Researcher: How does the starting nanobody sit on its target, the acyl-CoA thioesterase YigI from Alphaproteobacteria?

Target: MIEQFSRGPRQPQTQSQAEFDARVRQTLDGQHFAKTLGIEPVSIEYGCVSLRLPVRPPVFQQYGYVHGGAISALMDTATGMCSVTLLGPDEMALTSELKINFLSPGEGDYLIATARVIKDGRRLLIMEAEATAVFPSGDTRDVAHMTTTYIRFPRTSGD

Starting nanobody: QVQLVESGGGLVQAGGSLTLSCVASGRTYGVHAMGWFRQAPGKEREFVAAINRLIDTTNYADSVKGRFTISRDDAKNTVYLQMNSLKPEETAVYYCAAGPRVSGVTRPEGYNYWGQGTQVTVSS

Backbone model:
Amino acid sequence: MIEQFSRGPRQPQTQSQAEFDARVRQTLDGQHFAKTLGIEPVSIEYGCVSLRLPVRPPVFQQYGYVHGGAISALMDTATGMCSVTLLGPDEMALTSELKINFLSPGEGDYLIATARVIKDGRRLLIMEAEATAVFPSGDTRDVAHMTTTYIRFPRTSGD
Amino acid sequence: QVQLVESGGGLVQAGGSLTLSCVASGRTYGVHAMGWFRQAPGKEREFVAAINRLIDTTNYADSVKGRFTISRDDAKNTVYLQMNSLKPEETAVYYCAAGPRVSGVTRPEGYNYWGQGTQVTVSS
């Protein structure tokens, strides 16, 4: 159960939905690994991003389930895109650590991962992500839960 | 931080119809699932219907399939429950719920926010 504390972005949203959508899509288009896996955006909001991964042979492990590495890539990409919605033009962020707990096998039609900010700090961004299997029937199953820490950097500008 | 306000409850004769509405306001980003639960006097709160915008799915309790329809207007942050062919045993307080999860949408624990409820009374 998520316990409520000062969650969410620390700043009011100042950019339009179209601006966030464009920045995230442009960043994701530059991520060749995500494109190789077939990762696609589903929802892009300030401090909350959802992506999906198709369940198909190129991402399988030896028993025909989605490889844990592919699940990890989906979720790591989702938290990365979520951080993009929080960063100013003079900022960047890099993943410092992540922890994934796999809850059930990755299967179904596709996996969807939703990342959201837990704590939007000056130096650290604490993110949470959940991955869910979606079956053709519409049934769902929890696949994985992840927490991540991003380190925030001011981008140096020389003028 | 999300506030849910139900409307559309009331008294209706058996076999009649009602449409419930639930408007979400406040910090609604990341609210992907919305659902309806109901609680009759002396009974546990039970699942009725849910809709999830991320996966474009709807879920219904077996007892209401074919008679109830849940729908969503994302521009208005509103979910609707069209209830047709109402039965006296469907008399209850109907609660709107909202949450961030893709899974677990048929259980109350899958939702973070709840409305105050609207009374639906189905007379014989």

Modeller: It lies across the target's strands and a nearby loop. Numbering each chain sequentially, binder R27, Y29 and G30 in CDR1 meet target R7, P9 and E45. In CDR2, R53 pairs with target E45, while L54 and I55 cover the patch around target I112. CDR3 reaches target R116, E130, T132 and D142. All structures and outcomes here are computed, with no binder made or measured.

Researcher: Binder G30 hydrogen-bonds to target E45 through its backbone. What does G30S do?

Modeller: Predicted binding is reduced, and no reliable pose emerges. The site may need glycine's small size or backbone flexibility.

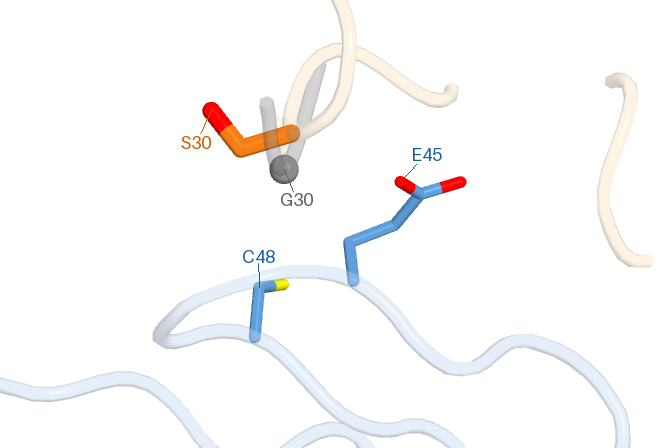
G30S near target E45 and C48, with the old residue gray, the new one orange and the target blue. Only one of the repeated predictions is pictured each time, with dashes for its possible hydrogen bonds; the text goes by what most predictions agree on, which may be fewer bonds.

Researcher: Binder V102 rests against target I112 and T132, and S103 hydrogen-bonds to target D142. What about V102I with S103T?

Modeller: The pair ranks better and becomes the working design. I102 keeps T132, leaves I112 and adds a backbone hydrogen bond to target T140. T103 retains the D142 bond while nestling against target T132, T140 and R141. The slightly larger side chains probably fit this surface more fully, though neither can be credited alone.

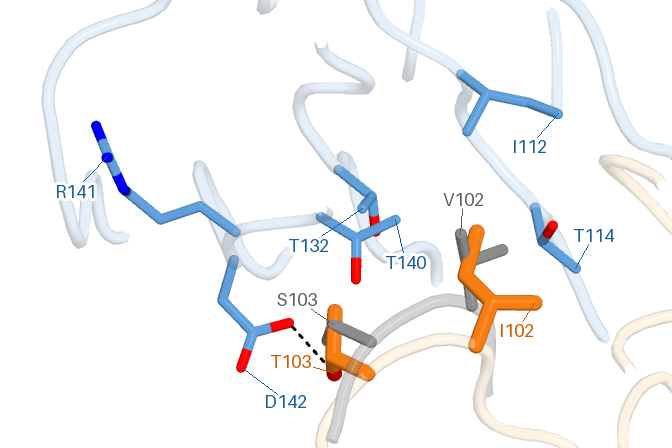
V102I and S103T among target I112, T132, T140, R141 and D142.

Researcher: Binder Y29 touches target P9 and E45, while H32 only grazes the strands around target T114. How do Y29W and H32Q fare?

Modeller: This variant is expected to be a weaker binder. W29 contacts target G8, P9 and C48 but leaves E45, and Q32 remains peripheral. Losing the E45 contact may matter, but either substitution could be responsible.

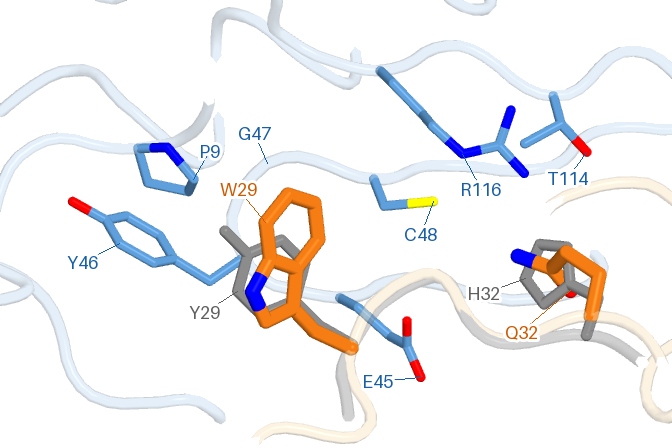
Y29W and H32Q near target P9, E45, C48 and T114.

Researcher: Binder G104 has no lasting target contact. What happens with G104R?

Modeller: Predicted binding is essentially unchanged, so the working design keeps glycine. R104 forms a salt bridge with target D142, perhaps offset by the cost of desolvating and ordering a long, charged side chain.

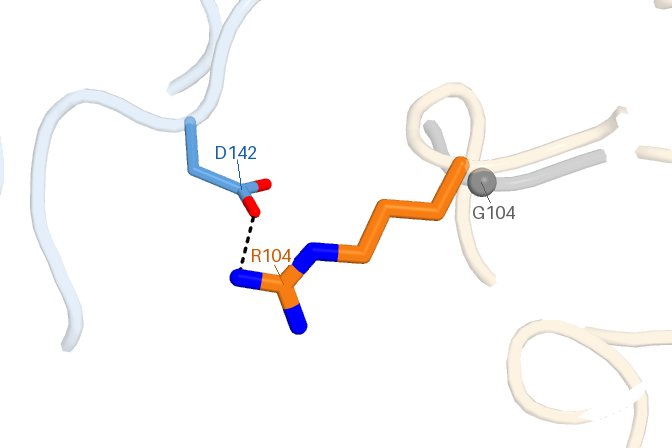
G104R beside target D142.

Researcher: Binder P100 makes a backbone hydrogen bond to target R116, and T103 bonds to target D142. What of P100L with T103M?

Modeller: Predicted affinity is lower. L100 keeps its bond and leans against R116, which also gains a bond from binder G30's backbone. M103 touches the same neighbours as threonine but lacks the D142 bond, and binder I102 loses its bond to target T140. Those losses plausibly outweigh the gains.

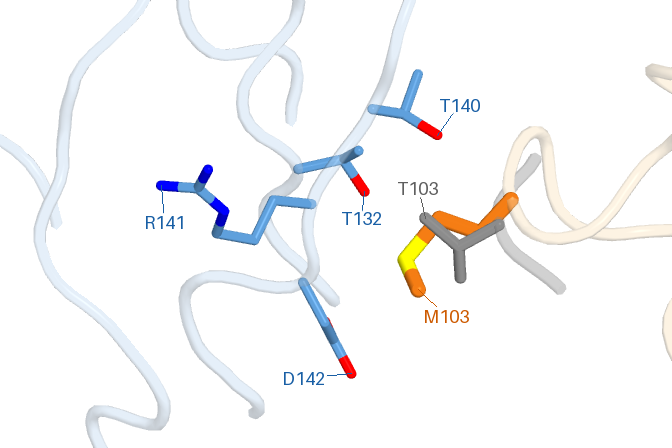
T103M among target T132, T140, R141 and D142.

Researcher: This round combines G30R and R101Y. The glycine bonds to target E45, and the arginine forms salt bridges with target E130 and D142.

Modeller: It ranks far worse, with no dependable placement. Crowding at binder position 30 and lost charge pairing at 101 could both contribute.

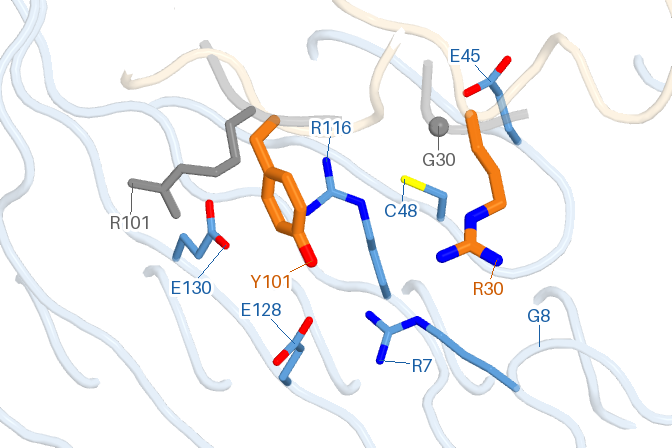
G30R and R101Y laid onto the earlier pose, near target E45, R116 and E130.

Researcher: And G30I with T103S, where the existing residues bond to target E45 and D142?

Modeller: The design is predicted to bind more weakly. I30 finds no stable partner, and binder P100 loses its bond to target R116. S103 keeps the D142 bond, but its packing shrinks to target T140. Both substitutions may loosen the fit.

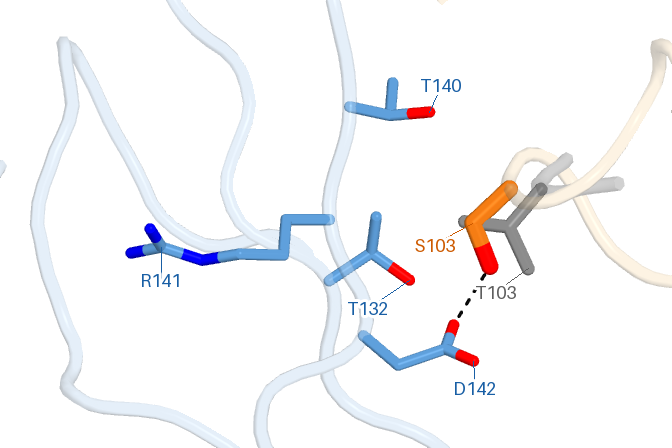
T103S beside target T132, T140, R141 and D142.

Researcher: What does R101N do alone, given the arginine's salt bridges to target E130 and D142?

Modeller: It lowers predicted affinity. N101 makes no persistent contact, probably because a short, neutral side chain cannot reach or complement those acidic residues.

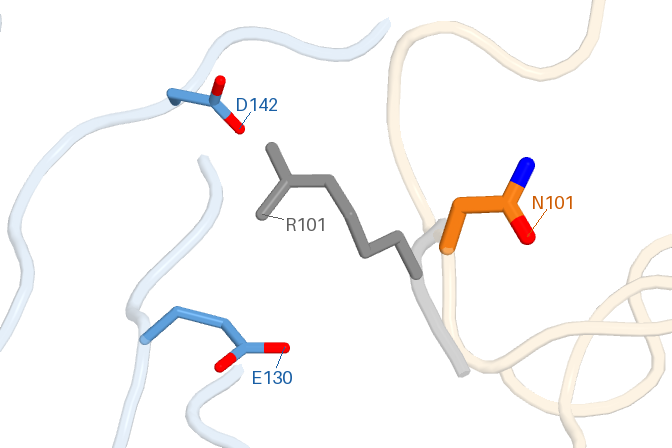
R101N near target E130 and D142.

Researcher: Binder L54 lies against target V42, S50 and I112. How does L54H compare?

Modeller: Predicted binding is greatly reduced, and the pose becomes uncertain. A polar, rigid ring probably suits this largely nonpolar patch less well than leucine.

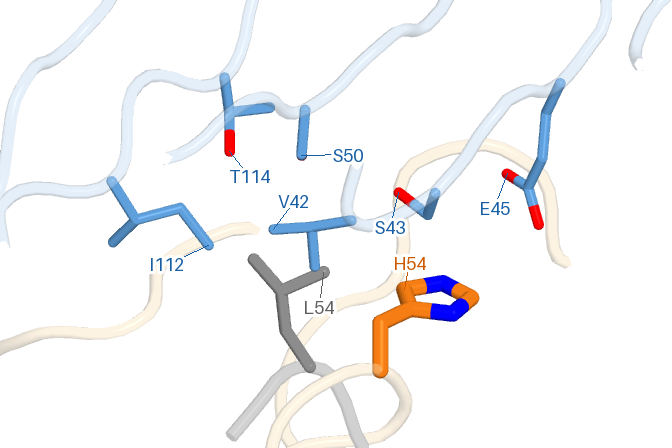
L54H among target V42, S50 and I112.

Researcher: Its neighbour I55 touches target V134. What about I55D?

Modeller: That is expected to be a much weaker binder, and it has no convincing pose. Placing a charged carboxylate against valine likely costs hydration without providing a partner.

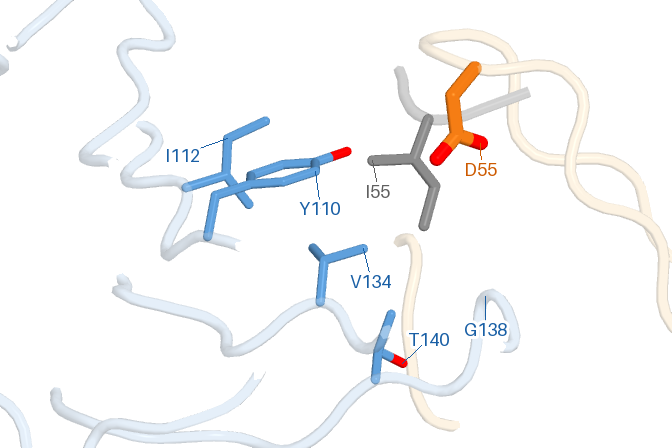
I55D laid onto the earlier pose, near target Y110, I112 and V134.

Researcher: Take G30V with I102Q. The glycine bonds to target E45, while the isoleucine contacts target T132 and bonds to T140.

Modeller: Predicted affinity is far lower, with no trustworthy arrangement. Valine may strain CDR1 and glutamine may weaken CDR3's packing, but their effects cannot be separated.

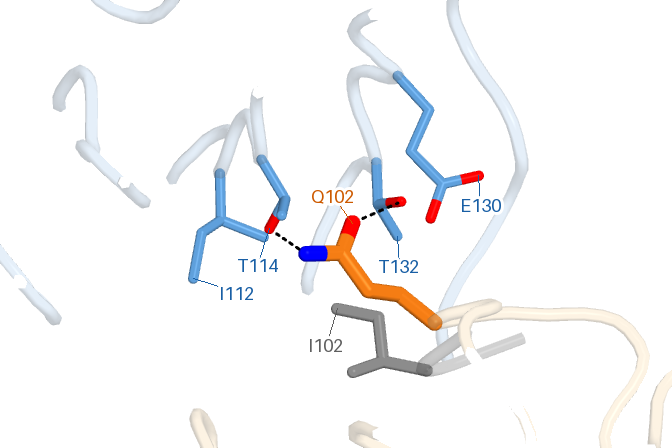
I102Q near target I112, T114, E130 and T132.

Researcher: Binder R27 now only brushes target P9, while T103 sits closely against the strands and bonds to target D142. What follows from R27G and T103L?

Modeller: Together they rank far worse, leaving the placement unresolved. Leucine lacks threonine's hydroxyl, and glycine could make CDR1 floppier; either might contribute.

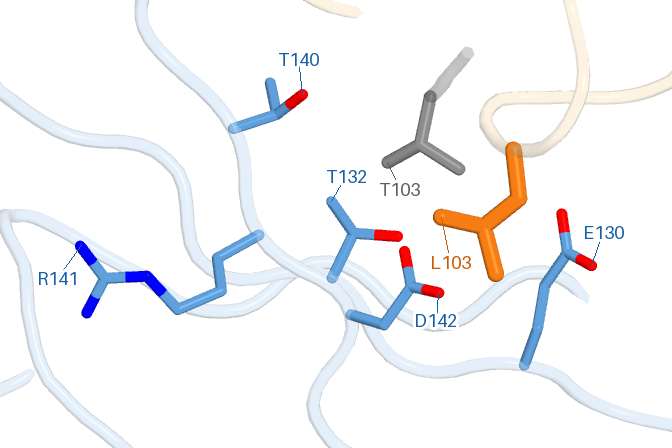
T103L among target T132, T140, R141 and D142.

Researcher: Back at the contact with target V134, what does I55P do?

Modeller: The nanobody is predicted to bind much more weakly, without a settled pose. Proline is nonpolar, so its shape or its constraint on the backbone may be the problem.

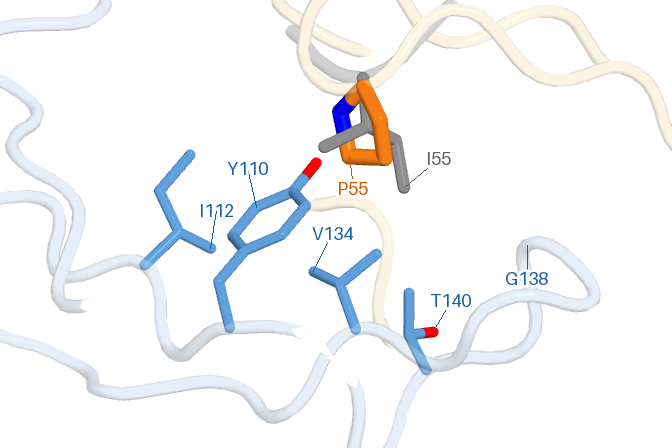
I55P laid onto the earlier pose, near target Y110, I112 and V134.

Researcher: What about G30V with L54Q, changing the residues that meet target E45 and the V42, S50 and I112 patch?

Modeller: Predicted binding is sharply reduced, and no contacts can be assigned confidently. Polarity at binder position 54 may again be unwelcome, although G30V could account for the drop too.

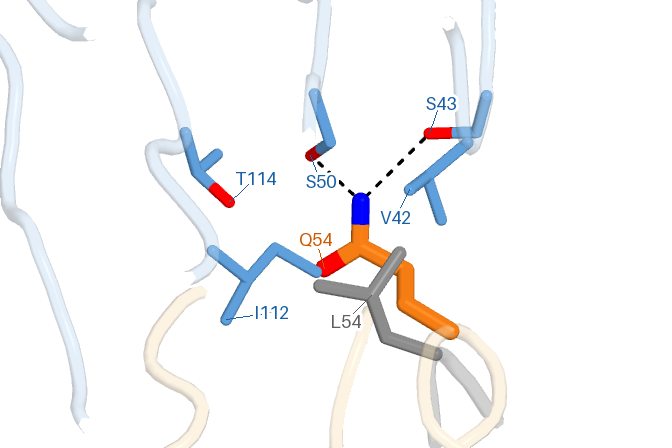
L54Q beside target V42, S50 and I112.

Researcher: Binder P100 has its backbone bond to target R116. How does P100I fare?

Modeller: It is predicted to bind more tightly and becomes the working design. I100 keeps the bond and adds packing against R116. Binder G30 gains a backbone bond to R116 too, and binder R27 bonds to target R7's backbone. Isoleucine probably suits the nonpolar stretch of arginine's side chain. Leucine makes similar contacts, which suggests, without proving, that T103M is the liability in that earlier pair.

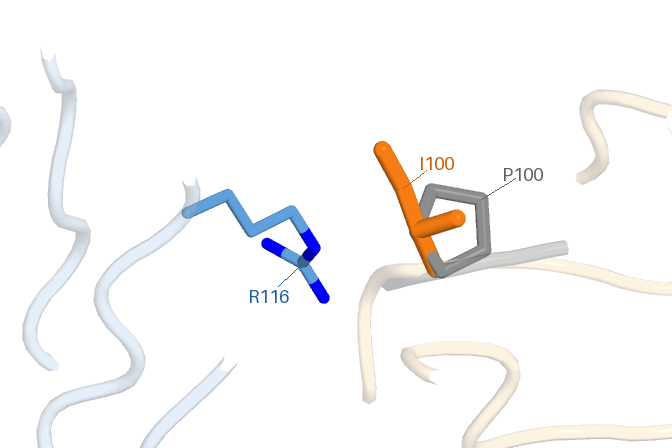
P100I beside target R116.

Researcher: In this working design, neither R53 nor G104 holds a steady target contact. What do R53K and G104R do together?

Modeller: Predicted binding is improved, and both are carried forward. K53 stays unengaged, while R104 forms a salt bridge with target D142. Binder G30 loses its R116 bond, and H32 its contact with target T114. G104R alone makes the same bridge without benefit in the earlier design, so the contacts do not settle why this pair helps.

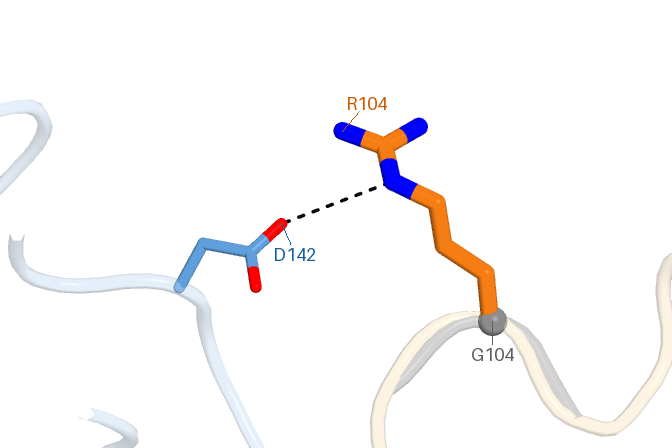
G104R next to target D142.

Researcher: Binder G30 still bonds through its backbone to target E45. What about G30N?

Modeller: It ranks worse. N30 touches target C48 but gives up the E45 bond, again suggesting that a side chain disturbs this close backbone approach.

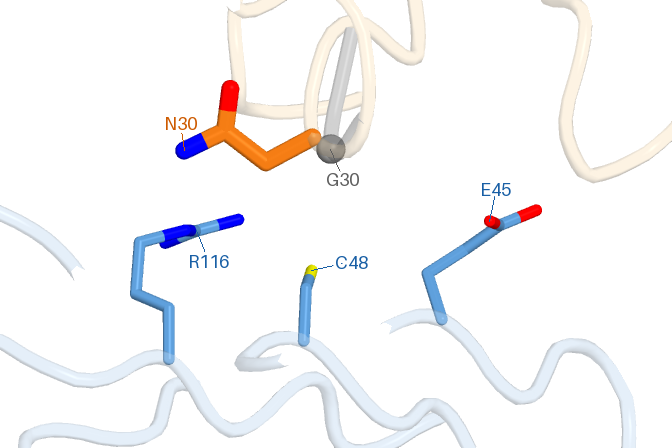
G30N near target E45, C48 and R116.

Researcher: Binder I100 both bonds to and rests against target R116. What does I100Y do?

Modeller: Predicted affinity is much lower, with no reliable pose. The aromatic ring is probably too bulky for a space that accommodates isoleucine.

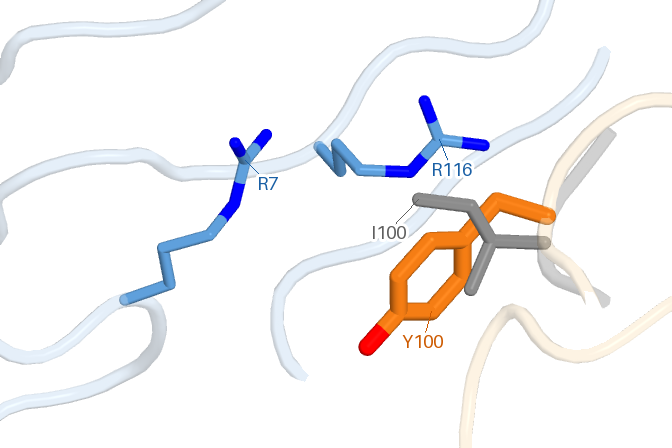
I100Y near target R7 and R116.

Researcher: Which design comes out best overall?

Modeller: The one carrying R53K, P100I, V102I, S103T and G104R. It ranks far better than the start, with moderate confidence in its predicted interface.

Final nanobody: QVQLVESGGGLVQAGGSLTLSCVASGRTYGVHAMGWFRQAPGKEREFVAAINKLIDTTNYADSVKGRFTISRDDAKNTVYLQMNSLKPEETAVYYCAAGIRITRVTRPEGYNYWGQGTQVTVSS

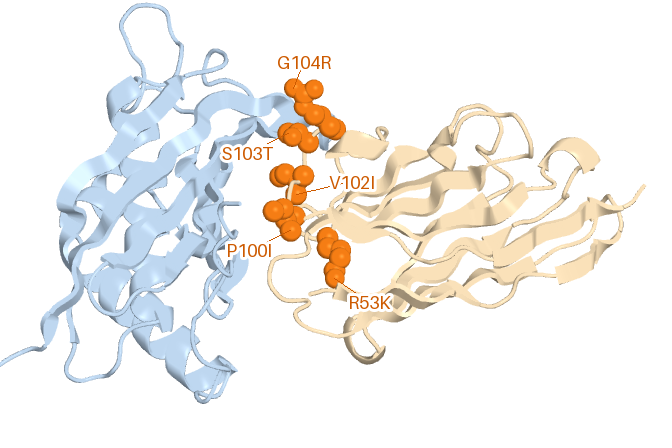
The final complex, with the target pale blue, the binder pale orange and side chains that differ from the start as orange spheres.

Researcher: So what does this target want from a binder?

Modeller: The predictions favor a CDR3 that combines compact packing with positive charge. That means isoleucine at 100 against target R116, isoleucine at 102 against target T132, and threonine at 103, offering both packing and a hydroxyl for target D142. Arginine at 101 pairs with target E130. Arginine at 104 reaches D142, though its benefit appears only alongside K53 in the I100 design.

Elsewhere, they favor glycine at 30 for the backbone approach to target E45, and aliphatic residues at 54 and 55 against target S50 and V134. Tyrosine at 29 covers target P9 and E45. They argue against side chains at 30, polar replacements at 54, aspartate or proline at 55, a large aromatic ring at 100, and losing the charge at 101. Removing the hydroxyl at 103 also looks unfavorable, although that evidence comes only from paired substitutions.